User: The target is an HdeA/HdeB family protein: MKRITAVMIAGLLASGAPVLAQTAKQTDCGYQADVVNAVRQARLERVKERKVAAHVQAAAPGWPEKYSAVVPLVAPWIYEMKMSDVKTTDLGAAWNEMCMAR

The starting nanobody, numbered sequentially rather than by an antibody scheme: EVQLVESGGGLVQPGGSLTLSCAASGFTVSSAYMAWYRQAPGKKRELVAGVFLNGSTEYMDSVKGRFTISRDNAKNSVYLQMNSLRAEDTAVYYCAAFGPSSRSGKLLYWGQGTLVTVSS

Backbone model:
Amino acid sequence: MKRITAVMIAGLLASGAPVLAQTAKQTDCGYQADVVNAVRQARLERVKERKVAAHVQAAAPGWPEKYSAVVPLVAPWIYEMKMSDVKTTDLGAAWNEMCMAR
Amino acid sequence: EVQLVESGGGLVQPGGSLTLSCAASGFTVSSAYMAWYRQAPGKKRELVAGVFLNGSTEYMDSVKGRFTISRDNAKNSVYLQMNSLRAEDTAVYYCAAFGPSSRSGKLLYWGQGTLVTVSS
């Protein structure tokens, strides 16, 4: 089937510039989606928008610190949504889809 | 209904300028992440520029300093000013919106695209 799959069994790294670029982008977008989901959760807990960055940081998030800069980028969007939409929409997955298209 | 309509594409010489426009309807552009993407023949669609709700902007590296994204809330429109155009900028340019509220749960919207050709 794919020659990449057969060759990569021995390497375990699945090496190759296109594969490495896809993995790095997947990791980057995954961390951004995690930030989105943390802001969503803060809104569900009724944390005020101006306090959301401190709230998310206090939860000792697992993403590299540079991704905390995503909070002020996504918070206005999440806080403008109707609460019913925040409760029923997988915002992290939606953000990941948009991020992967970037 | 959310709609995005691009305009302003055309043929331009290297070093020239164009302004692309994206007229939005069904939502307010200031309530969404607005972006321009492009797709050259045989290439994947790629982000060119974006503007977040808070006004912060981002650009792909190859267009930084040459392209500027902006919003006009009164006209409910987003623009891409493209200066110092190069042959490699030749592509179909798409306006995209992420975040407009929708009962269907859809959050990502695309325009039909406008062709930019940079050629001698």

Expert: All structures and outcomes here are computed predictions, not assay measurements.

User: Give me a call on F52L/F98G/G99F: keep, cut, or indifferent?

Expert: Cut; predicted binding worsens sharply. In the parent sequence, F52 in CDR2 rests on target L73 and W95. In CDR3, F98 meets target W77, A94, W95 and M98, while G99's backbone hydrogen-bonds to W77. The variant has no reliable pose, suggesting that a ring at 99 cannot replace those removed.

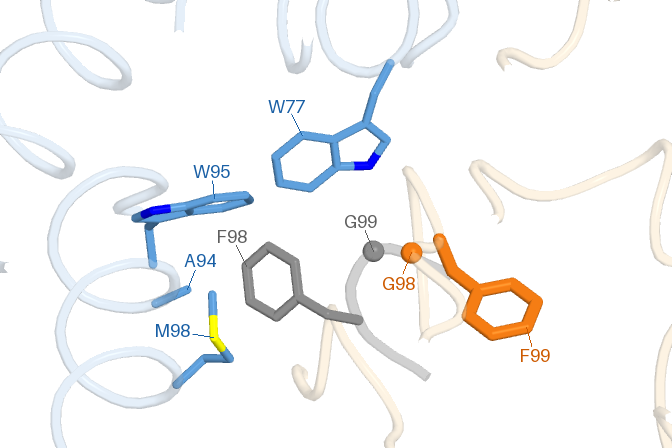
F98G/G99F near target W77, A94, W95 and M98, with old side chains gray, new ones orange and target residues blue. The close-ups each come from a single predicted structure, whose polar contacts are dashed; some don't hold up in repeat predictions, and the text doesn't count them.

User: I need a binder at least as good as the parent sequence. Does S31G/L53P/F98N clear that bar?

Expert: No, it is predicted to fall far short. Binder S31 only grazes the target, but L53 lies against target P76 and W77. No convincing complex emerges; proline may distort CDR2, and polar asparagine probably suits F98's hydrophobic surroundings poorly.

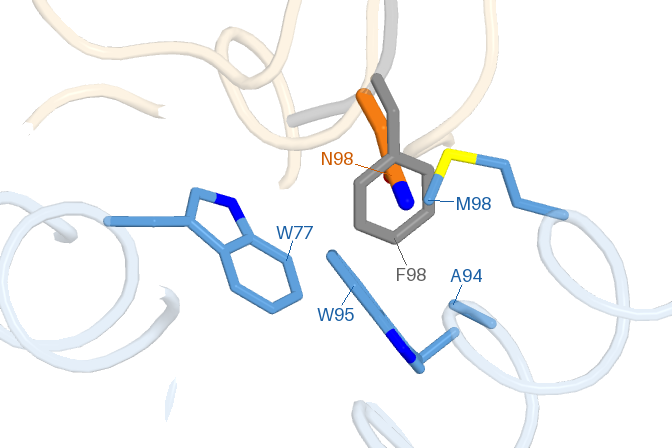
F98N beside target W77, A94, W95 and M98.

User: Does F52M/N54T/E58Y reduce binding?

Expert: Yes, predicted binding drops steeply. Binder N54 hardly engages the target, but the other substitutions remove F52's ring and the charge behind E58's salt bridge to target R102. Either loss could matter, though the variant's placement is uncertain.

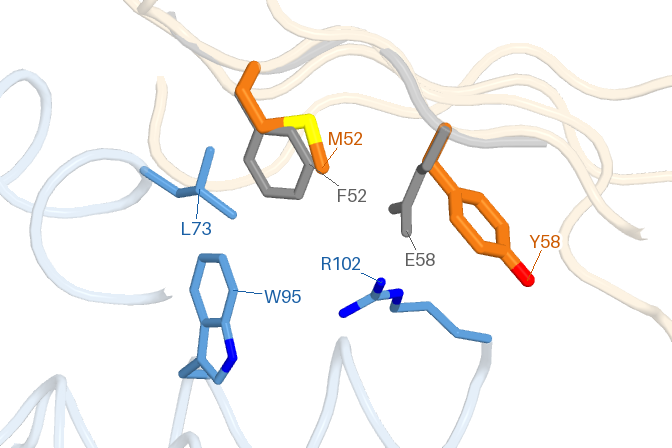
F52M/E58Y laid onto the parent's pose, with target L73, W95 and R102.

User: I'm worried S31K/E58Q/F98L might wreck binding. Should I be?

Expert: Yes, binding is predicted to worsen. Binder K31 gains a salt bridge to target E80, while Q58 loses the one to target R102. L98 keeps F98's partners, though the smaller side chain may fill the space less well.

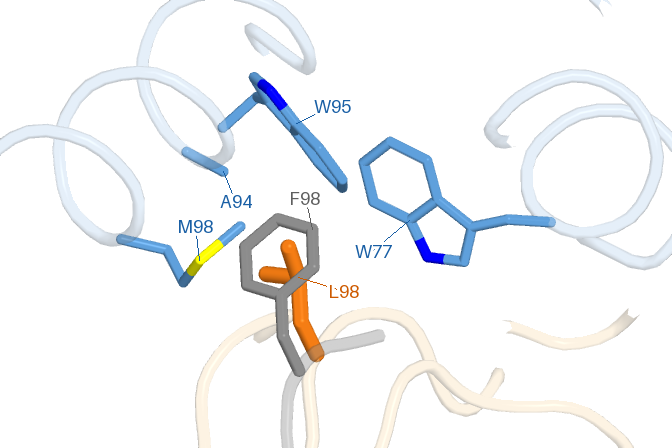
F98L among target W77, A94, W95 and M98.

User: Is F98W/G99I likely to be harmful to binding?

Expert: Yes, it is expected to be very harmful. Both substitutions add bulk where the binder already meets target W77. No dependable pose results, so crowding is only an inference.

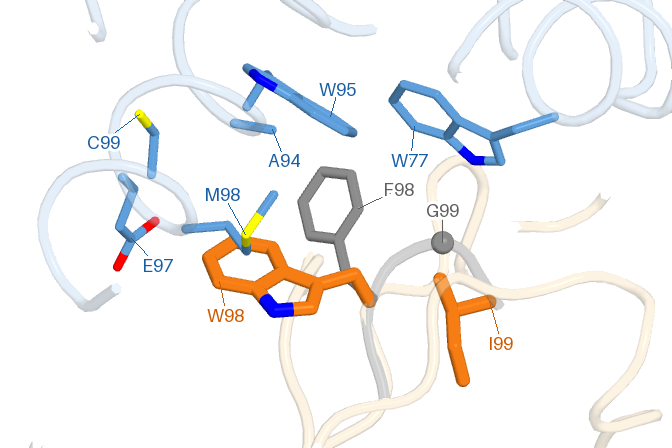
F98W/G99I overlaid on the parent's pose, near target W77, A94, W95 and M98.

User: Keep, cut, or indifferent on S31A/L53S/N54S?

Expert: Cut; modelled binding is much weaker, with no clear docking position. Binder S31 and N54 are peripheral, so losing leucine's hydrophobic contact with target P76 and W77 is a plausible cause, although this step doesn't isolate it.

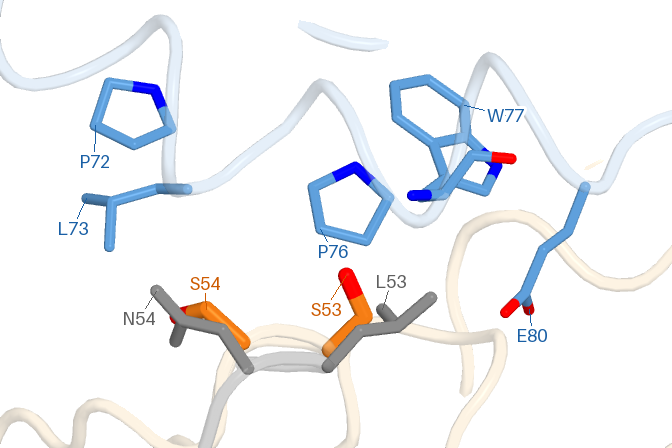
L53S/N54S beside target P72, L73, P76 and W77.

User: Does S31Y/L53V/G99L at least match the parent sequence?

Expert: No, predicted binding falls well short, and the complex is uncertain. Valine shortens the side chain reaching target P76 and W77, while leucine may disturb binder G99's backbone hydrogen bond.

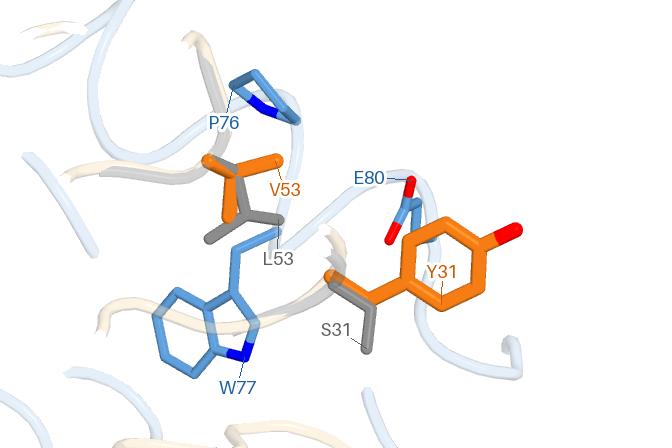
S31Y/L53V placed on the parent's pose, with target P76, W77 and E80.

User: Does S31R/F52D reduce binding?

Expert: Yes, greatly, according to the prediction, which finds no trustworthy pose. Arginine replaces a marginal contact, while aspartate puts a charge where F52 covers target L73 and W95, probably a poor match for that nonpolar surface.

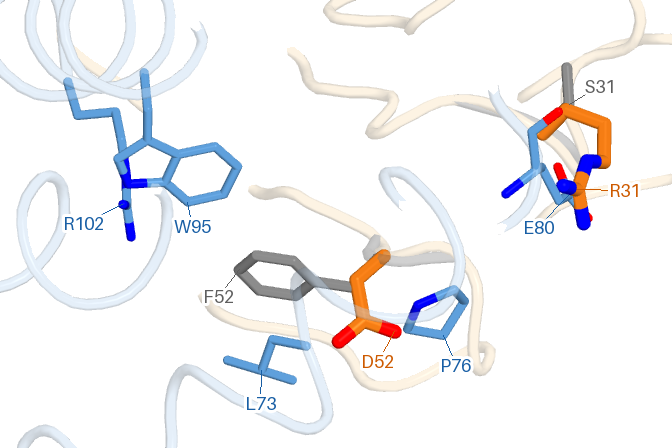
S31R/F52D superimposed on the parent's pose, near target L73, E80, W95 and R102.

User: Should I worry about F52L/G99F/L107F?

Expert: Yes, binding is predicted to be far worse. Binder L107 normally sits against target W77 and A94, so new rings at 99 and 107 may crowd that area while position 52 loses its own. The variant cannot be placed reliably, and the starting design remains the parent sequence.

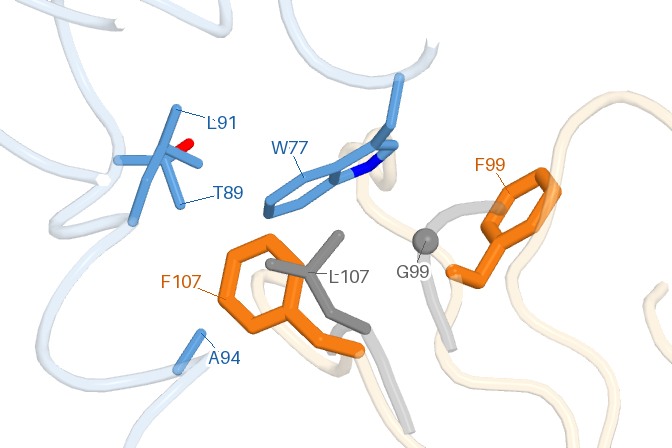
G99F/L107F laid onto the parent's pose, with target W77, T89, L91 and A94.

User: Is V29T/F52Y likely to harm binding?

Expert: No, it is predicted to be strongly beneficial and becomes the parent sequence. Y52 retains the ring against target L73 and W95 and adds a hydrogen bond to target R102. Binder S31 and Y33 gain hydrogen bonds to target E80 and R102, respectively. Position 29 makes no stable contact before or after, but could contribute indirectly.

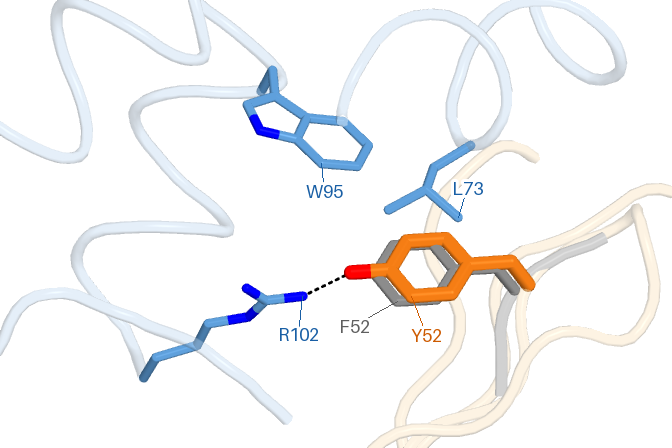
F52Y with target L73, W95 and R102.

User: Give me a call on A32I/Y33F/Y52F.

Expert: Keep; predicted binding improves, making this the parent sequence. Unlike alanine, I32 in CDR1 nestles against target V74, W77 and W95. Binder F33 and F52 give up hydrogen bonds to target R102 but pack against it. The pose shifts: binder T28 hydrogen-bonds to target D85 and T29 meets target E80 and M81, while S31's hydrogen bond and L53's contact with target P76 disappear. The added packing may outweigh those losses.

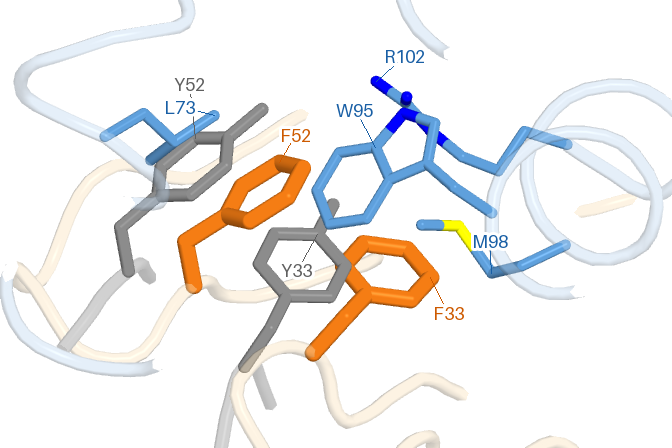
Y33F/Y52F beside target L73, W95, M98 and R102.

User: I need to at least match that parent sequence. Does T28R/T29Y clear the bar?

Expert: No, it is predicted to fall short. R28 turns the hydrogen bond with target D85 into a salt bridge, and Y29 hydrogen-bonds to target D85 and K82's backbone. However, binder I32 loses target V74, and framework Y37 loses target A101. The larger residues may gain locally while unseating other contacts.

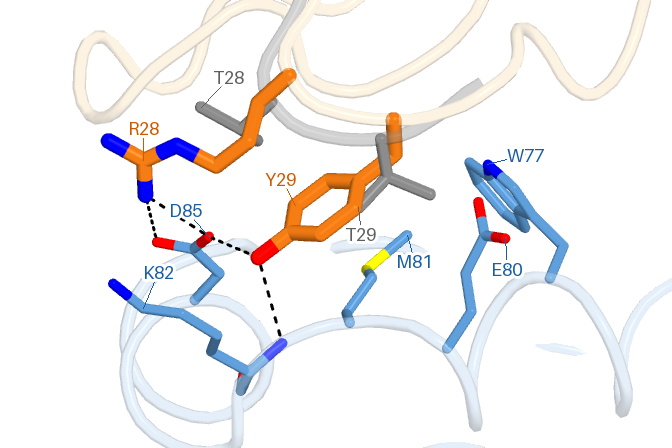
T28R/T29Y near target E80, M81, K82 and D85.

User: Does P100V/L107F reduce binding?

Expert: Yes, modelled binding declines. V100 keeps proline's contacts with target W77 and M81 and adds D85, but F107 loses W77. Binder I32 and L108 also lose target V74 and M98, respectively, suggesting a looser hydrophobic fit.

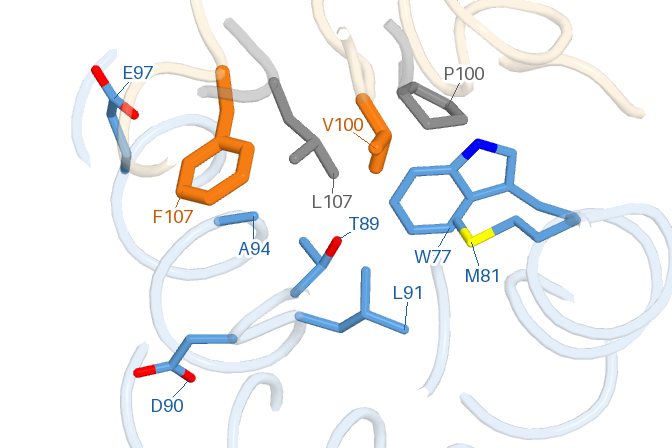
P100V/L107F with target W77, M81, T89 and A94.

User: I'm worried about F33W/L108K. Should I be?

Expert: Yes, binding is predicted to worsen greatly. W33 retains target M98 and R102, while K108 gains a salt bridge to target E97 but leaves M98. Binder T29 loses its packing, and I32 loses target V74. The charge pair apparently cannot compensate.

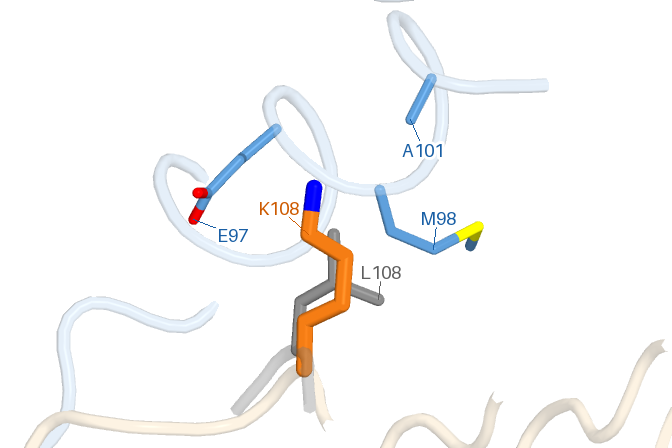
L108K beside target E97, M98 and A101.

User: Is E58M/S101T/L107P likely to be harmful?

Expert: Yes, a large loss is predicted, with no credible pose. Binder S101 only brushes target D85, but methionine cannot keep the salt bridge to target R102, and proline may bend CDR3 where L107 meets target W77, T89 and A94.

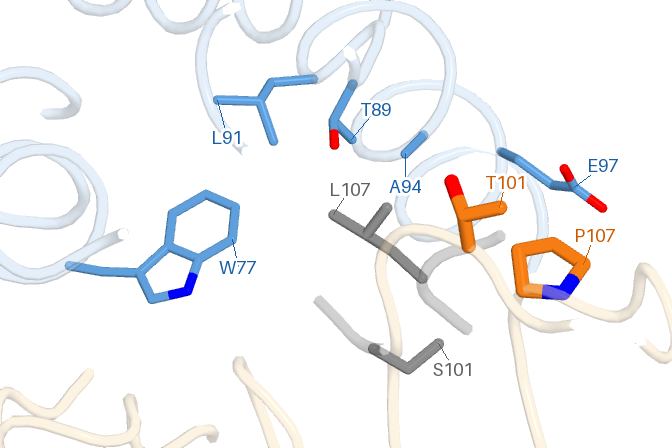
S101T/L107P near target W77, T89 and A94.

User: F33V/P100M/L108N: keep, cut, or indifferent?

Expert: Cut; computed binding is far weaker, and the arrangement is unresolved. Binder F33 and L108 both touch target M98, which smaller valine and polar asparagine may cover poorly. Replacing P100 could also loosen CDR3.

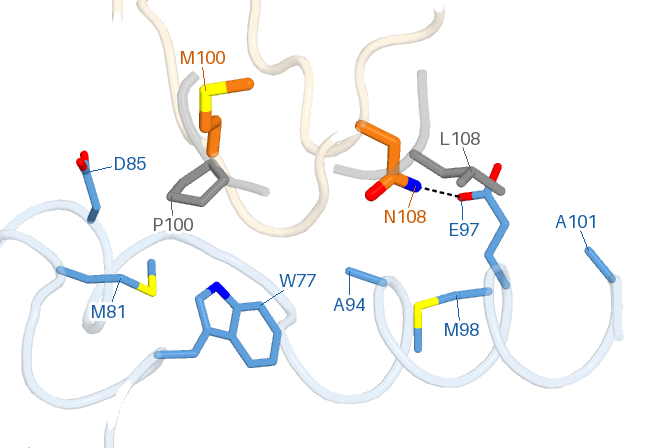
P100M/L108N with target W77, M81, E97 and M98.

User: Is T29R/S104E at least as good as the parent sequence?

Expert: No, its predicted binding is far lower. R29 hydrogen-bonds to target E80's backbone but leaves M81, and E104 loses serine's hydrogen bond to target T88's backbone. Binder T28 and S30 also lose hydrogen bonds, and I32 loses target V74, suggesting that CDR1 is displaced.

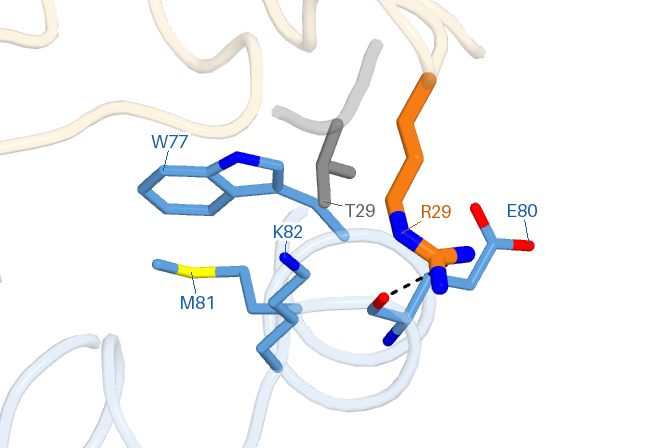
T29R beside target W77, E80, M81 and K82.

User: Which design is best overall, and what does this target want?

Expert: The best carries V29T/A32I/Y33F, with position 52 back to phenylalanine, and is predicted to bind far better than the start: EVQLVESGGGLVQPGGSLTLSCAASGFTTSSIFMAWYRQAPGKKRELVAGVFLNGSTEYMDSVKGRFTISRDNAKNSVYLQMNSLRAEDTAVYYCAAFGPSSRSGKLLYWGQGTLVTVSS

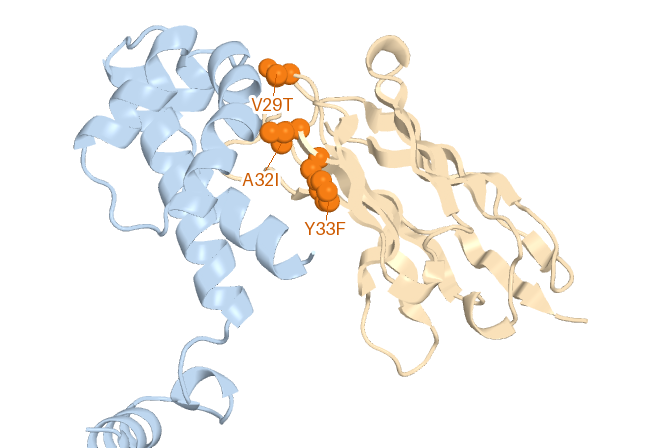
The final complex, with the target pale blue, the binder pale orange and side chains differing from the start as orange spheres.

The predictions favor close hydrophobic packing over the target's helical surface around W77, W95 and M98. The binder supplies aromatic rings at 33, 52 and 98, aliphatic side chains at I32, L53, L107 and L108, and proline at 100. Around these, the favored design pairs acidic E58 with target R102, which framework Y37 and L47 also touch, and keeps small polar residues at 28, 29, 30 and 104.

The predictions disfavor bulk at binder 28, 29 or 99, shrinking or adding charge to the hydrophobic contacts, and gaining a salt bridge at the expense of existing packing. Every step combines substitutions, so these preferences for individual positions remain inferences.